Fitting a Helical Minibinder to a LIC12192 Family Protein

A protein surface that mixes hydrophobic side chains with polar and charged ones poses a chemical problem: a binder has to cover the nonpolar atoms without stranding polar groups away from water. The target here, a sporadic carbohydrate cluster protein of the LIC12192 family (possibly a single domain of it), offers such a site. No experiments back the structures or binding outcomes below; all are predictions.

Target sequence: MKKGVRGYIFSRPFLGERVPQHVQNIVIRDYCQRNGLHYLLSATEYAMENCHLILEQVLDELVNLEGIILYSLFQLPIDLENRKRFYDRLLSSSKICYFAVEGLKLSNQEEMERIENLWKIKLILPDCLNY

Starting binder: SRRLLRIFERLVDKLVERVIRAAENGEDPLEEAESSAQAALTAIEAAIQQGVSFEDLKEVFERFLRRLERFLRSQGLELDVEKYKREVEELRNQ

The binder has 94 residues, so every residue numbered above 100 belongs to the target. In binder helix 1, Ile7, Arg10, Leu11, Lys14, Leu15 and Arg18 lie along target Lys120, Ile124, Cys128 and Leu129. In helix 2, Glu32, Ala39, Thr42 and Glu45 face the target stretch from Arg114 to Ile121. Each variant is built on the baseline, the best design so far, and its swaps are carried forward only if it ranks better.

Problem: What do R10V and A39F do to the starting design?

Solution: Predicted binding is greatly reduced. Binder Arg10 normally hydrogen-bonds to the backbone of target Cys128, and Ala39 rests against Lys120. The variant cannot be placed reliably, so the explanation is an inference: a valine side chain cannot donate that bond, and phenylalanine may be too bulky for alanine's space.

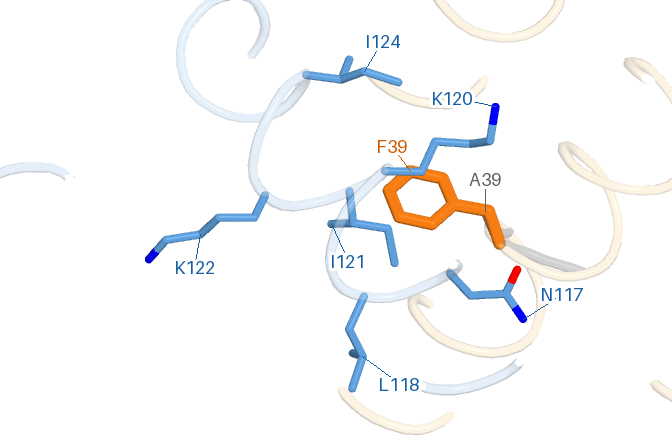
A39F laid onto the baseline pose near target Asn117, Lys120 and Ile121, with the old side chain gray, the new one orange and target residues blue. Here and below, any dashes link polar atoms that lie close in one sampled model; the text goes by what most predictions agree on, which may be fewer bonds.

Problem: How does the binder fare with L15V and Q38R?

Solution: It ranks far worse, with no dependable bound structure. Leu15 covers target Lys120 and Ile124, which the shorter valine may not reach. Gln38 only grazes Asn117, but arginine adds positive charge facing a helix that carries Arg114 and Lys120.

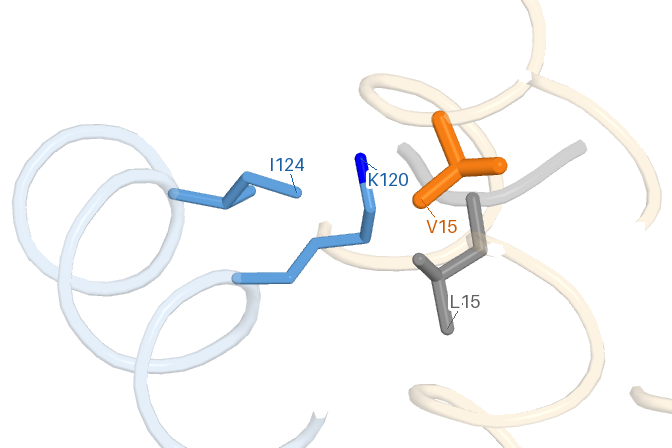
L15V beside target Lys120 and Ile124.

Problem: What if L15V comes with R3K instead?

Solution: Computed binding goes down steeply, and the placement is again uncertain. Arg3 only brushes target Leu129, and lysine keeps its charge. Suspicion therefore falls on Val15, which has less reach than leucine and is less suited to a helix, though it is never tested alone.

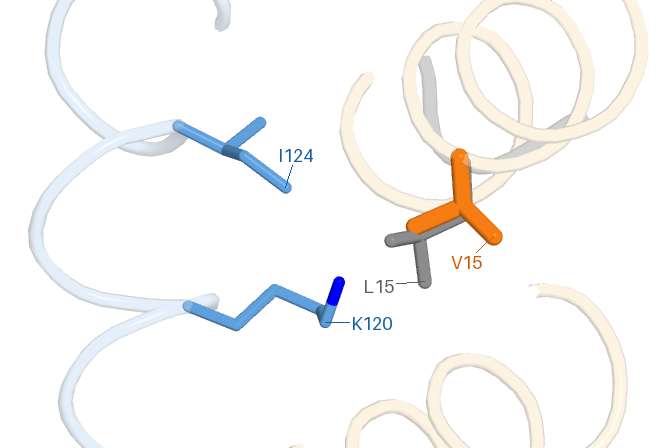
L15V in this variant, with target Lys120 and Ile124.

Problem: What is the effect of Q38D with A39R?

Solution: The predicted effect is strongly negative, and no trustworthy complex emerges. Arginine replaces a methyl group lying against target Lys120, which could bring both crowding and repulsion. Aspartate, near Asn117, may also weaken binder helix 2.

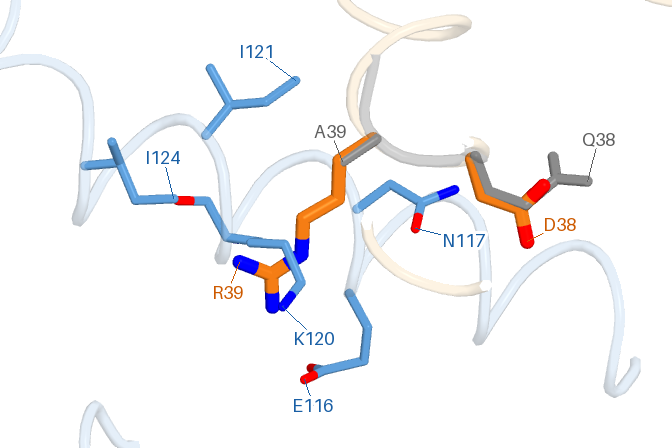
A39R and Q38D laid onto the baseline pose, near target Glu116, Asn117 and Lys120.

Problem: How do T42P and E45S compare with the baseline?

Solution: The pair is computed to be highly unfavorable. Thr42 hydrogen-bonds to target Asn117 and nestles against Leu118 and Ile121, while Glu45 forms a salt bridge with Arg114. The new contacts are uncertain, but proline lacks the hydroxyl and tends to break helices, and serine lacks the charge.

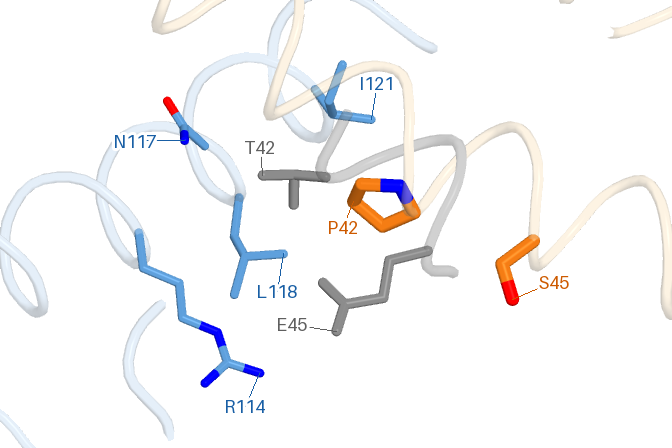
T42P and E45S with target Arg114, Asn117, Leu118 and Ile121.

Problem: What follows from Q38M and E90K?

Solution: Predicted binding is improved, and this variant becomes the baseline. The contacts do not explain why. Met38 grazes target Asn117 just as glutamine does, and position 90, in binder helix 4, has no lasting contact with the target in either form. Neither swap can take the credit alone.

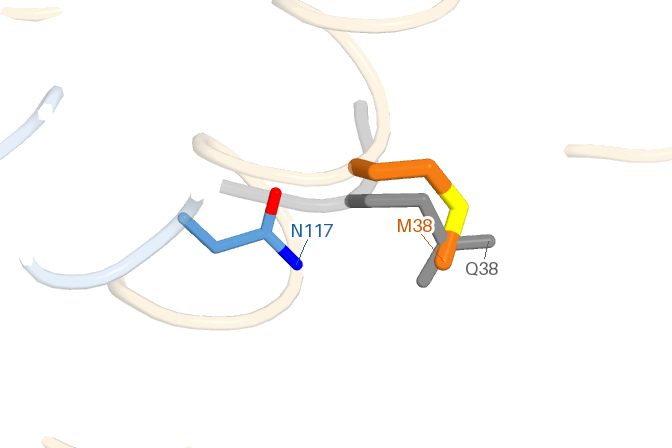
Q38M next to target Asn117.

Problem: Where do R3Y and S35A leave the design?

Solution: It ranks worse. Tyr3 makes a glancing contact with target Leu129, which Arg3 does not sustain in this baseline, and Ala35 stays as lightly engaged with Asn117 and Lys120 as Ser35. These small differences offer no clear cause.

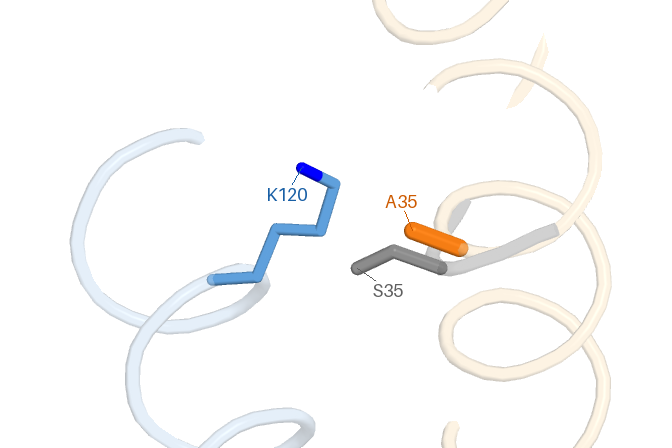
S35A near target Lys120.

Problem: What happens with E32H and E45K?

Solution: Computed binding goes down sharply. The binder's glutamates form salt bridges, Glu32 with target Lys120 and Glu45 with Arg114. Histidine is mostly neutral and lysine reverses the charge, so both attractions are probably lost, although the variant gives no reliable structure to check.

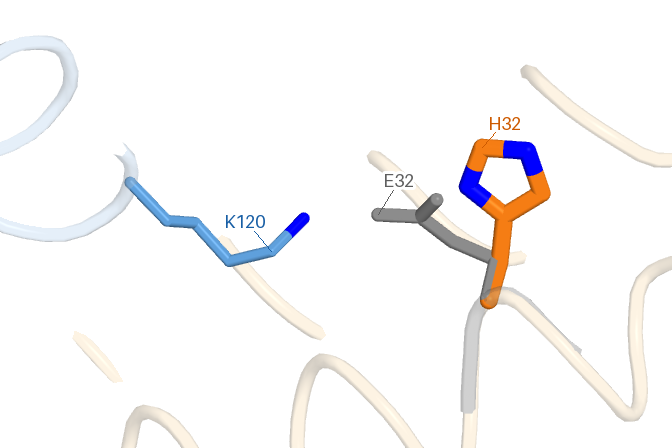
E32H laid onto the baseline pose beside target Lys120.

Problem: How does the interface respond to L11F and A39L?

Solution: Predicted binding is much reduced. Phe11 keeps target Ile124 and Cys128 and adds Ile121, while Leu39 keeps Lys120 and adds Asn117. However, binder Leu15 loses both Lys120 and Ile124, and Arg18 is no longer close to Lys120. The larger side chains may prop the surfaces apart, gaining local contacts at a neighbor's expense.

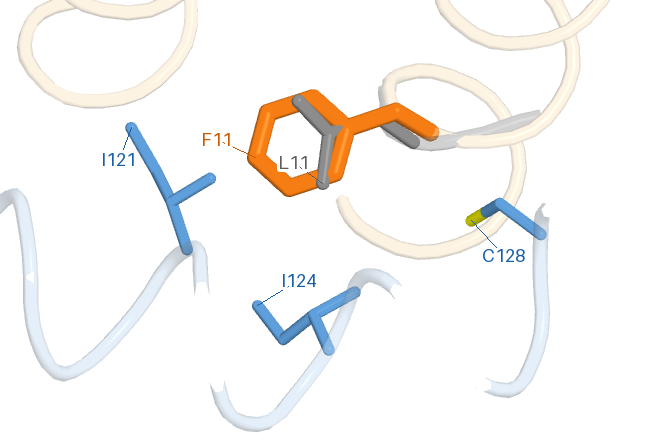
L11F among target Ile121, Ile124 and Cys128.

Problem: What comes of T42S together with A43L?

Solution: The variant ranks far worse and has no convincing bound arrangement. Serine keeps the hydroxyl that Thr42 offers target Asn117, but lacks the methyl that probably helps cover Leu118 and Ile121. Ala43 already skims Ile121, so leucine may not fit there.

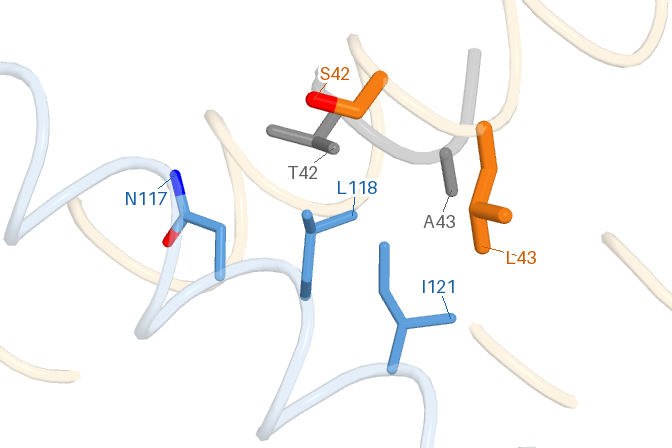
T42S and A43L facing target Asn117, Leu118 and Ile121.

Problem: How do R10V and K14F perform together?

Solution: Their predicted effect is strongly negative. Val10 still meets target Cys128 and adds Tyr131. Phe14 keeps lysine's contact with Ile124 and spreads onto Asp127, Cys128 and Tyr131. The added contacts do not explain the drop; one possibility is that removing positive charges near acidic Asp127 costs more than the packing repays.

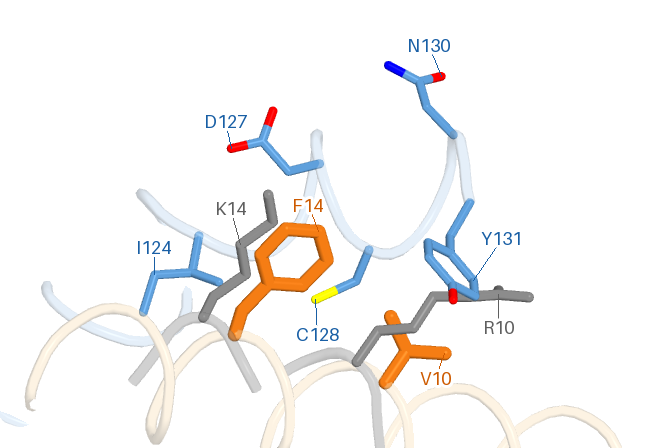
K14F and R10V with target Ile124, Asp127, Cys128 and Tyr131.

Problem: What results from M38G and A46L?

Solution: Computed binding goes up, and both swaps join E90K in the new baseline. Where methionine only grazes target Asn117, Gly38 makes a backbone hydrogen bond to it. Leu46 lightly reaches Leu118 and Ile121, which Ala46 does not, and binder Ala43 now settles against Ile121. Helix 2 may be sitting closer to the target, but the two swaps' contributions cannot be separated.

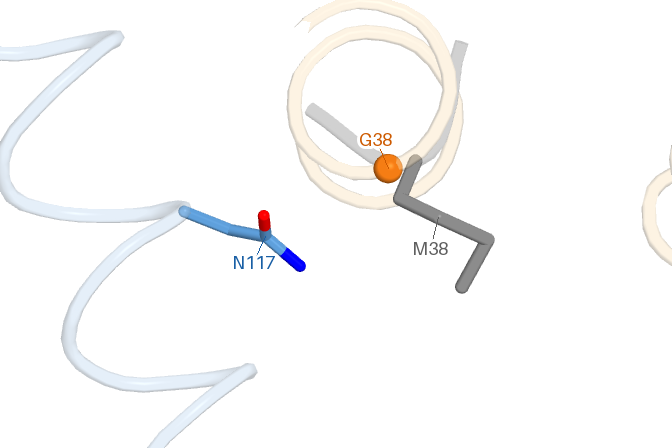
M38G beside target Asn117.

Problem: What do E32W and T42Y do to this baseline?

Solution: They are computed to be very unfavorable, leaving the binder's position unresolved. Tryptophan cannot replace the salt bridge from Glu32 to target Lys120. Tyrosine has a hydroxyl, but carries it on a ring probably too long for threonine's place among Asn117, Leu118 and Ile121.

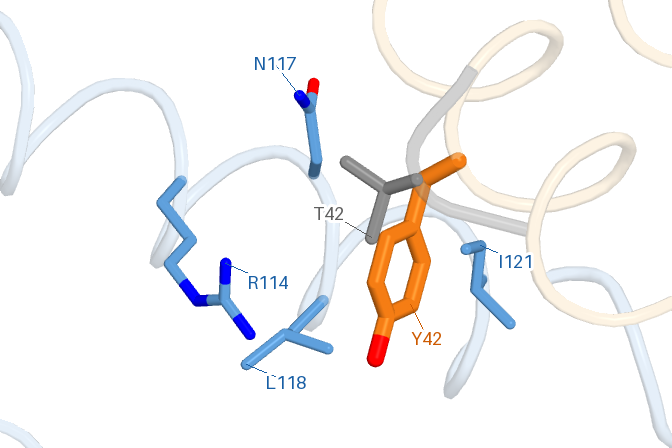
T42Y with target Arg114, Asn117, Leu118 and Ile121.

Problem: How does a variant with L11V and A39N rank?

Solution: It ranks far worse, and its contacts cannot be assigned with confidence. Valine may fall short of target Ile124 and Cys128, which Leu11 covers. Ala39 lies against Lys120, with its backbone near enough to hydrogen-bond to Asn117, so a larger, polar asparagine may be hard to accommodate.

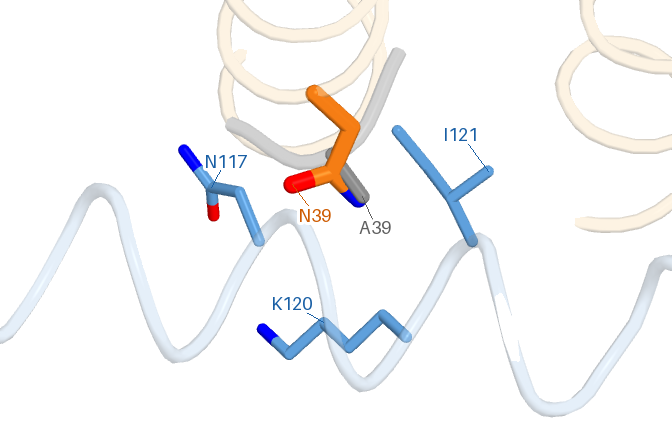
A39N near target Asn117, Lys120 and Ile121.

Problem: What changes with G38K and T42P?

Solution: Predicted binding is greatly reduced. Both positions lose their hydrogen bonds to target Asn117: Lys38 merely brushes it, and Pro42 retains only Leu118. Binder Ala39 gains packing against Asn117, but Ala43 leaves Ile121 and the Glu45 salt bridge to Arg114 breaks. Losses this widespread suggest that helix 2 bends or shifts.

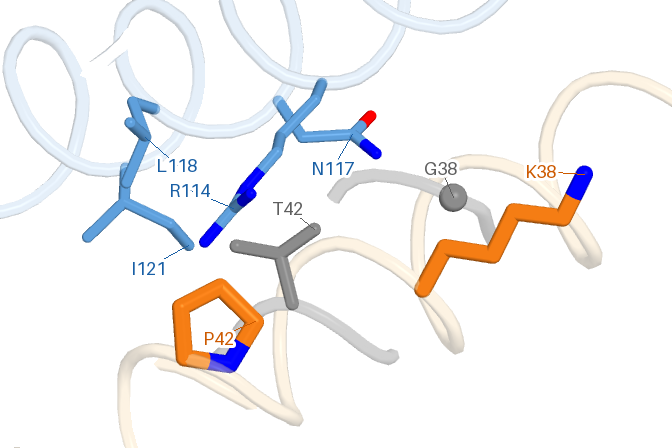
T42P and G38K opposite target Arg114, Asn117, Leu118 and Ile121.

Problem: What is the outcome of G38T with A39N?

Solution: Computed binding goes down a long way, and no reliable complex is found. Gly38 and Ala39 both hydrogen-bond to target Asn117 through their backbones. Branched threonine and larger asparagine plausibly block so close an approach.

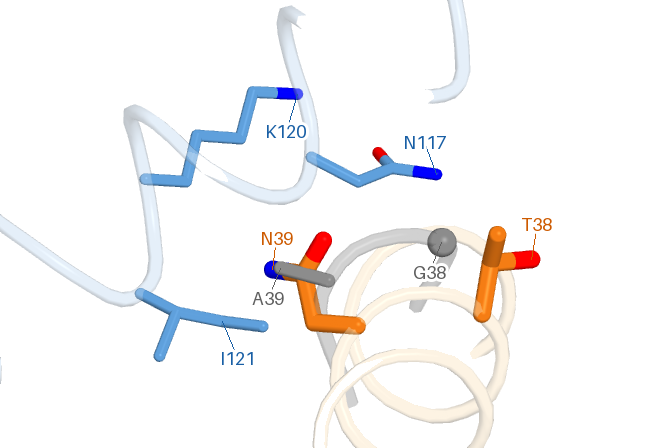
A39N and G38T with target Asn117, Lys120 and Ile121.

Problem: How do I7K and R10K affect the design?

Solution: Predicted binding is essentially unchanged, so the baseline stays. Position 7 trades target Leu129 for Asp127. Position 10 gives up Tyr131 and Cys128, including the backbone hydrogen bond, for Leu125. Elsewhere, binder Leu11 gains Leu125 and Ser35 hydrogen-bonds to Lys120, while Leu15 loses Ile124 and Ala43 loses Ile121. The gains and losses appear to cancel.

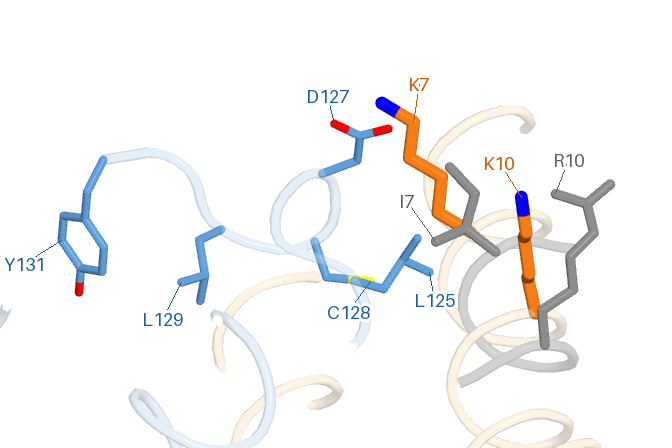
I7K and R10K with target Leu125, Asp127, Cys128, Leu129 and Tyr131.

The best design overall is the variant that introduces M38G and A46L. It differs from the start by Q38G, A46L and E90K, ranks far better than the start, and has a confidently predicted interface.

Final binder: SRRLLRIFERLVDKLVERVIRAAENGEDPLEEAESSAGAALTAIELAIQQGVSFEDLKEVFERFLRRLERFLRSQGLELDVEKYKREVEKLRNQ

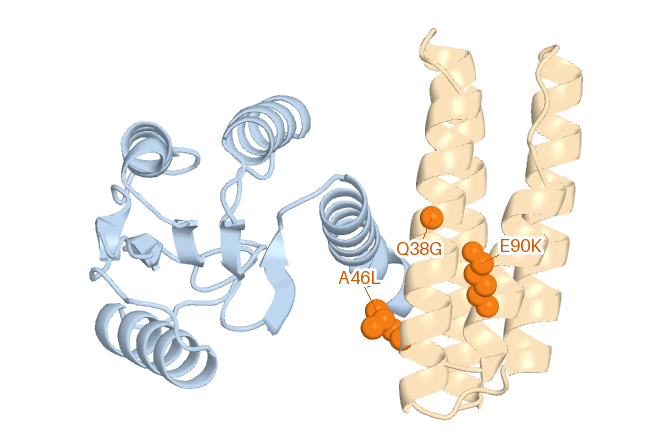
The final complex, with the target pale blue, the binder pale orange and the side chains that differ from the start as orange spheres.

The predictions favor a binder whose helix 2 lies close against target Asn117 and Ile121. That means small residues at Gly38, Ala39 and Ala43, with Thr42 supplying both a hydrogen bond and compact nonpolar contact, and Leu46 at the edge. On either side, acidic Glu32 and Glu45 pair with target Lys120 and Arg114. On helix 1, the predictions favor leucines at 11 and 15 over target Ile124, and perhaps positive charge at 10 and 14, while lysines at 7 and 10 are tolerated together.

Because swaps come in pairs, each single-position preference is an inference. With that caution, the predictions argue against bulk at 39, proline in helix 2, replacing Thr42, resizing Leu11 or Leu15, and removing the salt bridges. Extra contacts alone do not ensure better predicted binding.